# An antibody Fv against a DUF2969 protein

Our starting design was an antibody Fv modeled against a DUF2969 domain-containing protein from Liquorilactobacillus.

Target: MSKKEKNIEVVEEEKSLNGQTILELKIAEKILGQIIPDGQRFQAVFPDKSIFRTVSQKEAVNLLLRNYHLHRLD

Starting design: VH: QVQLQESGPGLVKPSETLSLTCAVSGHSLSIFVHFGWIRQPPGRGLEWIGSINVTGTTNTNPSLKSRATISVDTSKNQFSLKLNSVTAADTAVYYCARTRKIPESFAYWGQGTLVTVSS VL: DIQLTQSPSFLSASVGDRVTIICRASQGDIDDTAWYQQKPGKAPKLLIYADEYHGSGVPSRFSGSGSGTEFTLTISSLQPEDFATYYCQQDYDYPITFGQGTKVEIK

Structure prediction before any mutation:
């Protein structure tokens, strides 16, 4: 089955939430979630509001991107 | 738009210190990005030297760790590289770059500056 | 250190061709790769990051895929502006490393 070529570009938007700068990730206007600094750690916040604490920003980003990848295959 | 510009001497004598500064403009001082130095010897591939964030946390290529110092001056929107005890092997185009907010993929690059190490 | 080896090192192709460049890691289960395009005298331009996502303004004919130790950049229909050198990068483990490059030349 052939796939249509498409650009998959992640929109990286900084927002203020309760006085704290957070990072929101979107693809094609769909929110993947937010990344919230938590001292030396990070929180990945999913669209369903579930929260995963990670050691690094890279880990938090990968959780959100992996979740998008899995749901895209659905 | 984010723009980066390298500056520093184009000619450095062997055994001396290579010193470069990257000026950053266009809303790039974010806690979510890293700034990196990458070099490319003429006709050769790319080598990551190291990266720094706005809080001063650094990661440096182990092959250069004893000689390389990366620093940031947030009041001037600048970050810098010092590379001690240079030899001809350090002759390269030096790029400064900034990641996306998804780290370690460098989306914004300076134009590069050639540094030649020669007597 | 994770060494990246690109295949091929040189590729001669025509406009309209489908081009595939392979990047193999010496070790690890690499899941954070990027691809860059570089033209003579210019800085690298980010094409693909986090394996499959496009950099800003990157045409849809560029795609990335892969898993484990093998990653692929595909250009579905080569255009005149695509003749350049391509580099893969990993950021799975420090130090950040790049492949040796693949030069795509006009046939």
């Amino acid at each position: 089955m052939s796939k249509k070529e498409k650009n998959i570009e992640v929109v990286e938007e900084e927002k203020s939430l309760n006085g704290q700068t957070i990072l929101e990730l979107k693809i094609a206007e769909k929110i993947l979630g937010q990344i919230i600094p938590d001292g030396q750690r990070f929180q990945a916040v999913f669209p369903d509001k579930s929260i995963f604490r990670t050691v690094s920003q890279k880990e938090a980003v990968n959780l959100l991107l992996r979740n998008y990848h899995l749901h895209r295959l659905d | 738009q984010v723009q980066l510009q390298e500056s520093g001497p184009g000619l450095v004598k062997p055994s001396e210190t290579l010193s470069l500064t990257c000026a950053v403009s266009g809303h790039s001082l974010s806690i979510f990005v890293h700034f990196g130095w990458i070099r490319q010897p003429p006709g050769r591939g790319l080598e990551w030297i190291g990266s720094i964030n706005v809080t001063g946390t650094t990661n440096t290529n182990p092959s250069l760790k004893s000689r390389a110092t990366i620093s940031v001056d947030t009041s001037k929107n600048q970050f810098s590289l010092k590379l001690n005890s240079v030899t001809a092997a350090d002759t390269a185009v030096y790029y400064c770059a900034r990641t996306r907010k998804i780290p370690e993929s460098f989306a914004y690059w300076g134009q590069g500056t050639l540094v030649t190490v020669s007597s | 250190d994770i060494q990246l080896t690109q295949s091929p090192s040189f590729l001669s192709a025509s406009v309209g061709d489908r081009v595939t460049i392979i990047c193999r890691a010496s070790q690890g289960d690499i899941d954070d790769t990027a691809w860059y395009q570089q033209k003579p005298g210019k800085a690298p331009k980010l094409l693909i990051y986090a394996d499959e996502y496009h950099g800003s303004g990157v045409p849809s004919r560029f795609s990335g895929s892969g898993s484990g130790t093998e990653f692929t950049l595909t250009i579905s229909s080569l255009q005149p502006e695509d003749f350049a050198t391509y580099y893969c990068q990993q950021d799975y483990d420090y130090p950040i490393t790049f492949g040796q490059g693949t030069k795509v030349e006009i046939k």

Numbering runs sequentially along each chain, not by an antibody scheme. The structures and binding effects you will meet here were all computed, and none was measured.

The Fv lay across the target's strands and a neighboring helical surface. Heavy-chain F32 rested among target E14, T21, I22, L23, P37 and Q57, while heavy-chain R100 and K101 formed salt bridges with target E12 and E14. Light-chain CDR-L2 and nearby framework followed the target's N-terminal loop, and CDR-L3 reached target K58. A script chose the substitutions, building each candidate on the best design so far, the incumbent.

## Around target K58 and the edges of the site

When light-chain D91→Y was modeled, the complex was stabilized, and this candidate became the incumbent. The aspartate had held target K58 through a backbone hydrogen bond. Tyrosine kept that bond and also lay against the lysine, whose long aliphatic stem suits an aromatic ring. Light-chain D32 gained a salt bridge to the same lysine, although light-chain E52 lost its hydrogen bond to target H69.

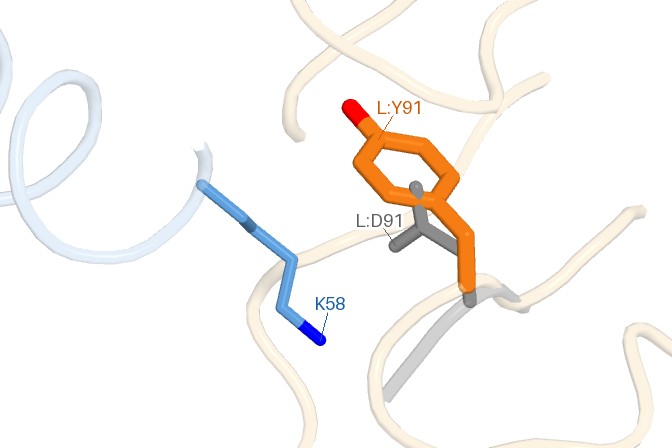
Light-chain D91→Y beside target K58, with the old side chain gray, the new one orange and the target's residues blue. Throughout, dashed lines are the polar contacts of just the one model drawn; the discussion ignores those that don't recur across predictions.

With light-chain G55→T and D93→N introduced into the incumbent, predicted binding declined. Before and after, position 55 only grazed target E9, and position 93 only grazed target K58. The contacts did not explain the decline.

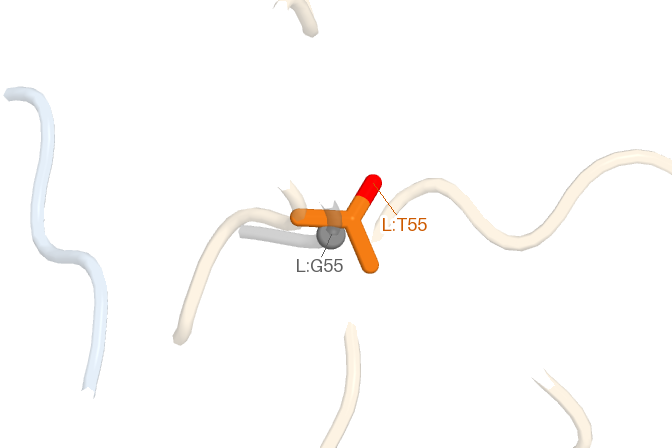
Light-chain G55→T, with no target residue close enough to be drawn.

In the heavy-chain V33→A variant, predicted recognition was poorer. Neither residue made steady contact with the target, and light-chain E52 even recovered its bond to target H69. Perhaps the valine helped support CDR-H1 from within.

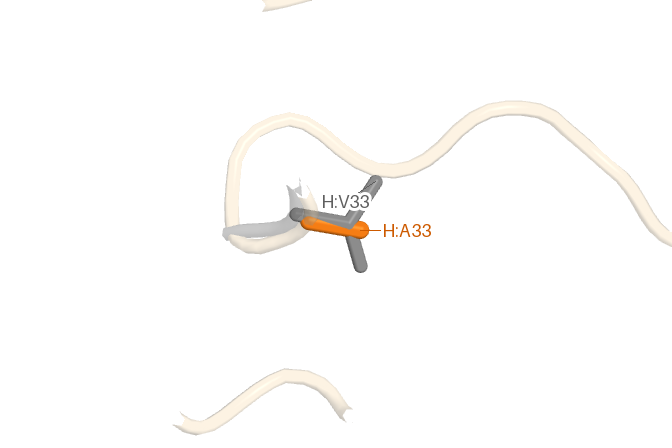
Heavy-chain V33→A, with no target residue near enough to show.

## Target V10, the strands and the adjoining helix

When light-chain D32→Y and Y49→V were modeled together, the complex was greatly destabilized, and the Fv could not be placed reliably. D32 had provided a salt bridge to target K58 and a hydrogen bond to target N62. Y49 had covered target V10 and hydrogen-bonded to its backbone. Either loss could have mattered.

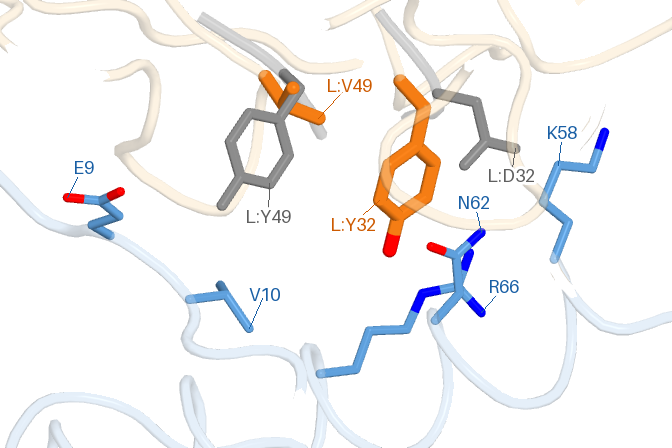
Light-chain D32→Y and Y49→V laid onto the earlier pose, with target E9, V10, K58, N62 and R66.

Introducing heavy-chain I31→P with light-chain Y49→F and D93→N lowered predicted binding. Positions 31 and 93 were marginal to the interface before and after. Phenylalanine still covered target V10 but had no hydroxyl to bond with its backbone, a plausible cost, though one this candidate did not isolate.

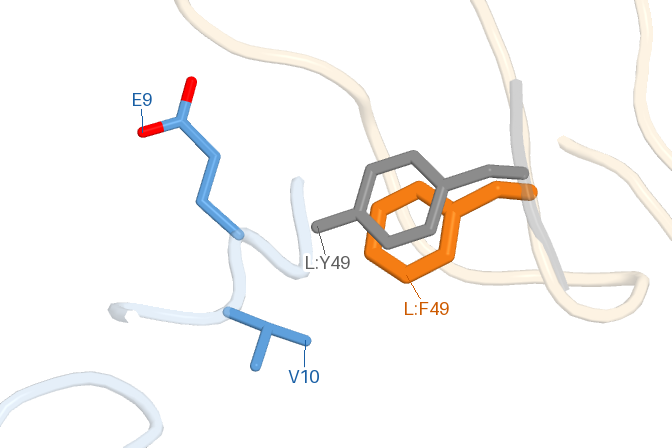
Light-chain Y49→F beside target E9 and V10.

In the variant with heavy-chain F32→I and light-chain Y49→W, predicted recognition was far poorer, and the binding arrangement became uncertain. Isoleucine probably could not cover the broad patch around target L23 and P37 as the phenyl ring had. Tryptophan, meanwhile, could hardly reproduce tyrosine's bonding geometry at target V10.

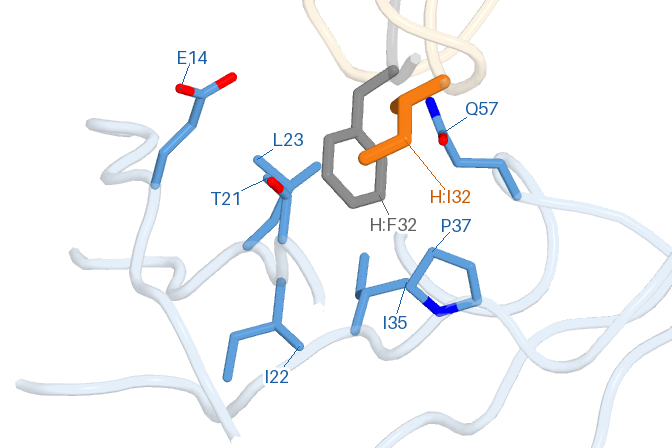
Heavy-chain F32→I among target E14, T21, I22, L23, I35, P37 and Q57.

Modeling heavy-chain F32→N with light-chain H54→N destabilized the complex severely, leaving no dependable structure. A small polar amide seemed a poor match for the largely hydrophobic patch under F32. But H54 had also lain against target N7 and bonded to the backbone of target I8, so the causes could not be separated.

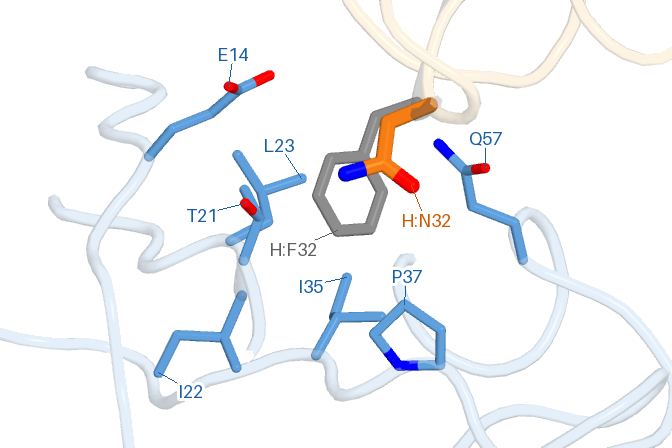
Heavy-chain F32→N laid onto the earlier pose, near target T21, I22, L23, P37 and Q57.

When light-chain A50→L and S56→R went into the incumbent, predicted binding fell. Leucine made fuller contact with target L65 than alanine had, while arginine, like serine, merely brushed target E9. Light-chain Y53 gained a hydrogen bond to target H69, but light-chain D32 lost its bond to target N62. The added bulk may have shifted the fit along the helix.

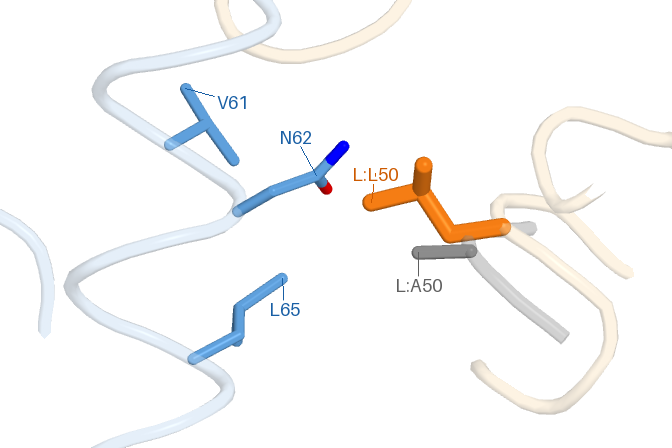
Light-chain A50→L facing target V61, N62 and L65.

In the heavy-chain R100→K variant, predicted recognition was weaker. Lysine preserved the salt bridge and close contact with target E12 but lost the hydrogen bond to the backbone of target V10. Charge alone was apparently insufficient, since arginine's broad guanidinium group could serve both partners at once.

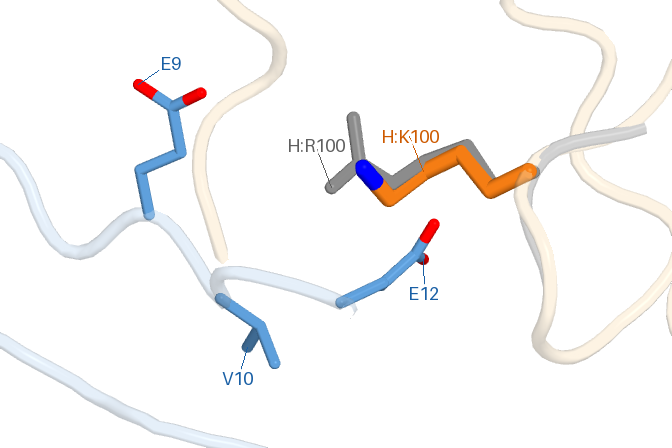
Heavy-chain R100→K near target E9, V10 and E12.

When light-chain Y49→A and G55→R were modeled, the complex was strongly destabilized and its geometry was unresolved. Alanine removed both the ring and the hydroxyl that had engaged target V10. G55 had scarcely met target E9, though replacing a glycine could also have strained the loop.

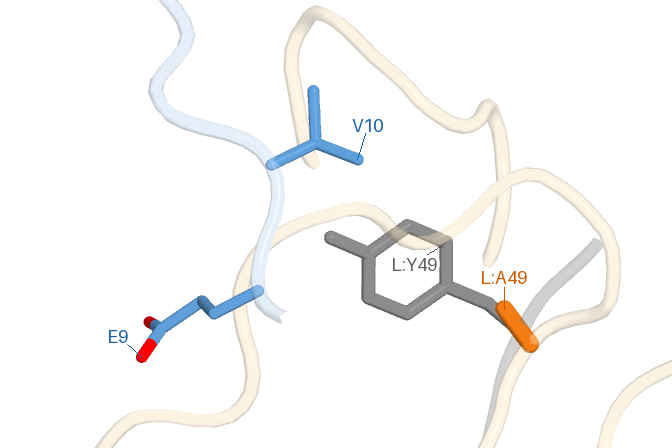
Light-chain Y49→A laid onto the earlier pose, beside target E9 and V10.

With heavy-chain F32→L and R100→D plus light-chain Y92→S, predicted binding dropped sharply, and no trustworthy placement emerged. Aspartate put a negative charge where arginine had paired with target E12, inviting repulsion, and leucine offered less surface than phenylalanine. Y92 had bonded to target K58 through its backbone, which serine could in principle still do.

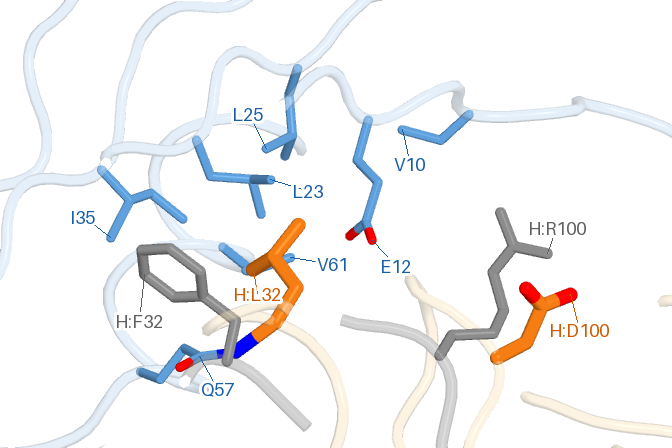
Heavy-chain F32→L and R100→D, with target V10, E12, L23, L25, I35, Q57 and V61.

In the variant carrying heavy-chain K101→R and light-chain D31→K, predicted recognition was much poorer, with the Fv's position in doubt. K101 had fitted against target E12, E14 and L23, forming a salt bridge with E14, and arginine may have been too bulky there. The light-chain substitution replaced the salt-bridge partner of target R66 with a like charge.

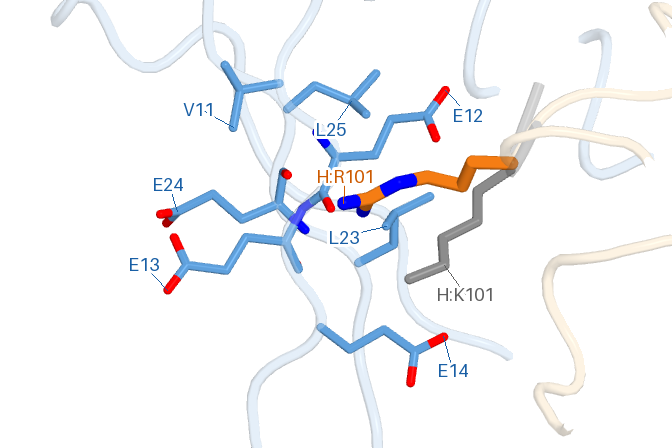
Heavy-chain K101→R laid onto the earlier pose, near target E12, E14, L23 and L25.

## CDR-H3 and the flanking loops

When heavy-chain I102→V and P103→S were modeled with light-chain E52→I, the complex was greatly stabilized, and all three substitutions passed into the new incumbent. I102 had leaned on target V61. The smaller valine kept that contact, reached target E12 and L25, and made a backbone hydrogen bond to E12.

Serine gave up proline's contact with target Q57, isoleucine gave up glutamate's salt bridge to target R72, and light-chain S76 lost its bond to target E5. A better-seated CDR-H3 may have outweighed those losses, but no substitution was tested alone.

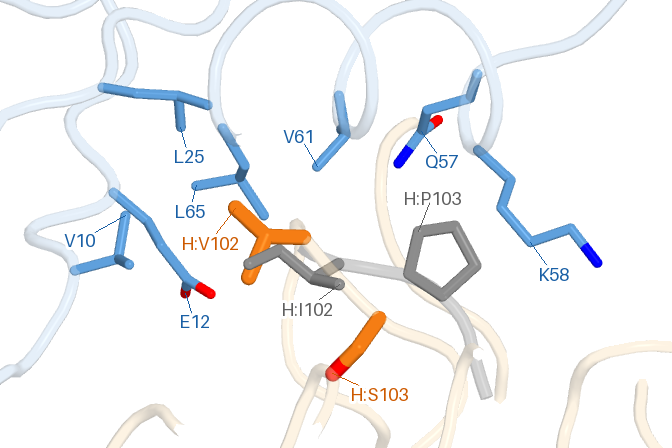
Heavy-chain I102→V and P103→S, with target V10, E12, L25, Q57, K58, V61 and L65.

Adding heavy-chain S30→D and light-chain Y53→F to this incumbent reduced predicted binding greatly. Phenylalanine retained the contacts with target I8, V10, I27 and L65 and also met target Y68. Aspartate, however, replaced serine's hydrogen bond to target E14 with a nearby like charge, making repulsion the likelier explanation.

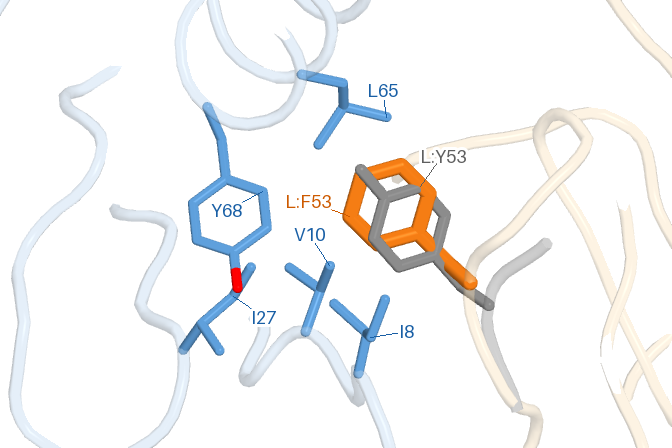
Light-chain Y53→F among target I8, V10, I27, L65 and Y68.

In the variant with heavy-chain H34→K and light-chain D32→F, predicted recognition was better, and both were carried forward. Position 34 had no steady target contact either way. At light-chain 32, a salt bridge and hydrogen bond gave way to a ring lying against target K58 and N62. Light-chain Y91 lost its close side-chain contact with K58, while light-chain D31 gained a bond to N62 and light-chain S60 one to target N7.

An aromatic residue could therefore fit here, which suggested that Y49→V had been the larger problem in the earlier candidate containing light-chain D32→Y.

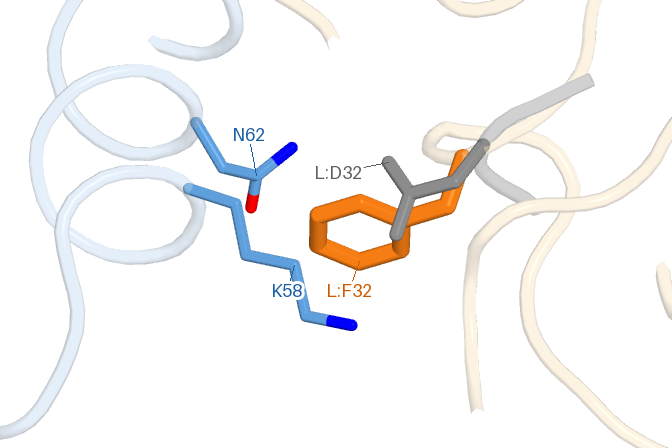
Light-chain D32→F against target K58 and N62.

When light-chain Y53→H was modeled, the complex was destabilized. Histidine made hydrogen bonds to target H69 and the backbone of target I8, but lost tyrosine's contacts with target I27 and Y68 and its bond to the backbone of target L65. Light-chain H54 and S60 also lost backbone bonds to the N-terminal loop. This hydrophobic site seemed to prefer the larger, less polar ring.

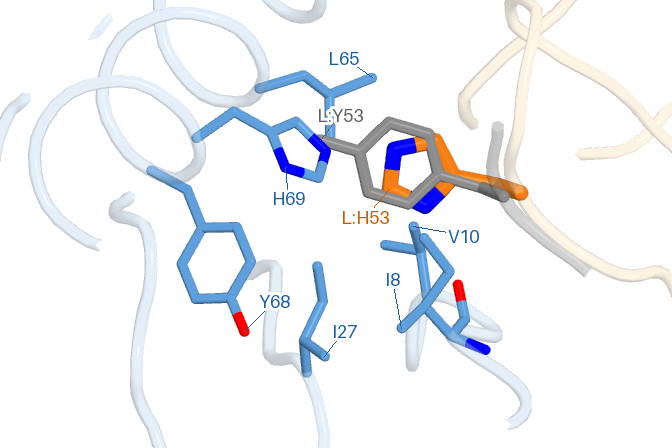
Light-chain Y53→H with target I8, V10, I27, L65, Y68 and H69.

With heavy-chain S30→G introduced, predicted binding held about steady, and the incumbent stayed. The hydrogen bond to target E14 vanished at little apparent cost. If aspartate had done harm here, it had probably done so through its charge.

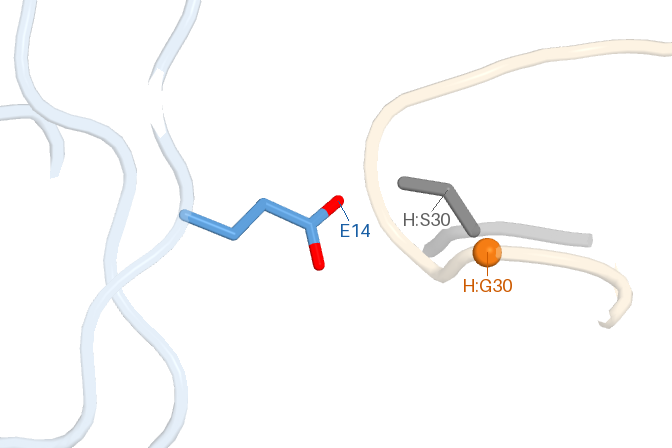
Heavy-chain S30→G beside target E14.

In the variant combining heavy-chain F32→L with light-chain G55→V and D93→K, predicted recognition was far poorer, and the modeled arrangement was unreliable. The light-chain positions had only skimmed target E9 and K58, whereas F32 had been extensively engaged. Losing its ring was the natural suspect, though valine could have distorted CDR-L2 and the new lysine could have repelled K58.

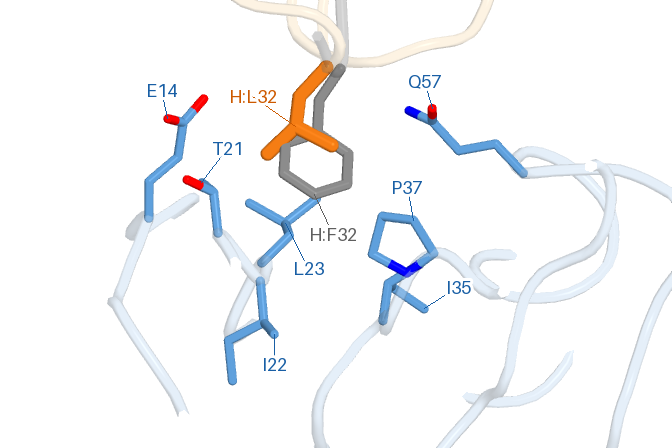
Heavy-chain F32→L laid onto the earlier pose, near target E14, T21, I22, L23, P37 and Q57.

## The interface as a whole

The best design carried heavy-chain H34→K, I102→V and P103→S, and light-chain D32→F, E52→I and D91→Y. It was predicted to bind far better than the start, with a confidently modeled interface.

Final design: VH: QVQLQESGPGLVKPSETLSLTCAVSGHSLSIFVKFGWIRQPPGRGLEWIGSINVTGTTNTNPSLKSRATISVDTSKNQFSLKLNSVTAADTAVYYCARTRKVSESFAYWGQGTLVTVSS VL: DIQLTQSPSFLSASVGDRVTIICRASQGDIDFTAWYQQKPGKAPKLLIYADIYHGSGVPSRFSGSGSGTEFTLTISSLQPEDFATYYCQQYYDYPITFGQGTKVEIK

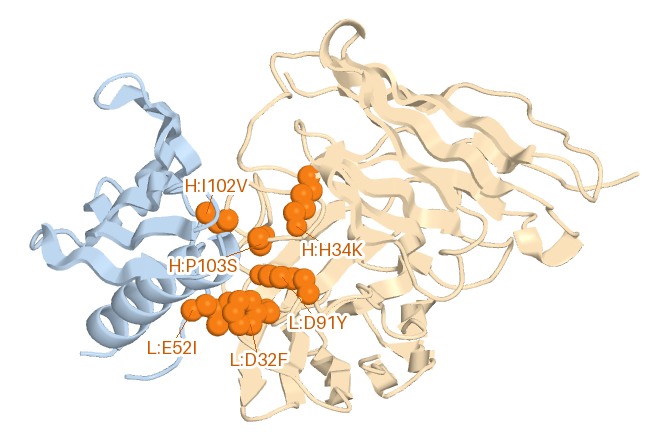
The whole final complex, with the target pale blue, the binder pale orange and side chains that differ from the start as orange spheres.

So what did this target want? Over the strands, the predictions favored phenylalanine at heavy-chain 32 and positive charges facing target E12 and E14, with arginine at heavy-chain 100 and lysine at 101. Beside them, the best design placed a compact valine at heavy-chain 102 against target L25 and V61.

Around target I8 and V10, the predictions favored tyrosine at light-chain 49 and a large hydrophobic ring at 53, with H54 bonding to the loop's backbone. On the helix, they favored aromatics at light-chain 91 and 32 near target K58, with light-chain D29 and D31 paired to target R66.

They argued against acidic residues near target E12 or E14, a positive charge facing target R66, and replacing heavy-chain F32 or light-chain Y49. Those warnings came from combined substitutions, so they remained inferences about which change was responsible.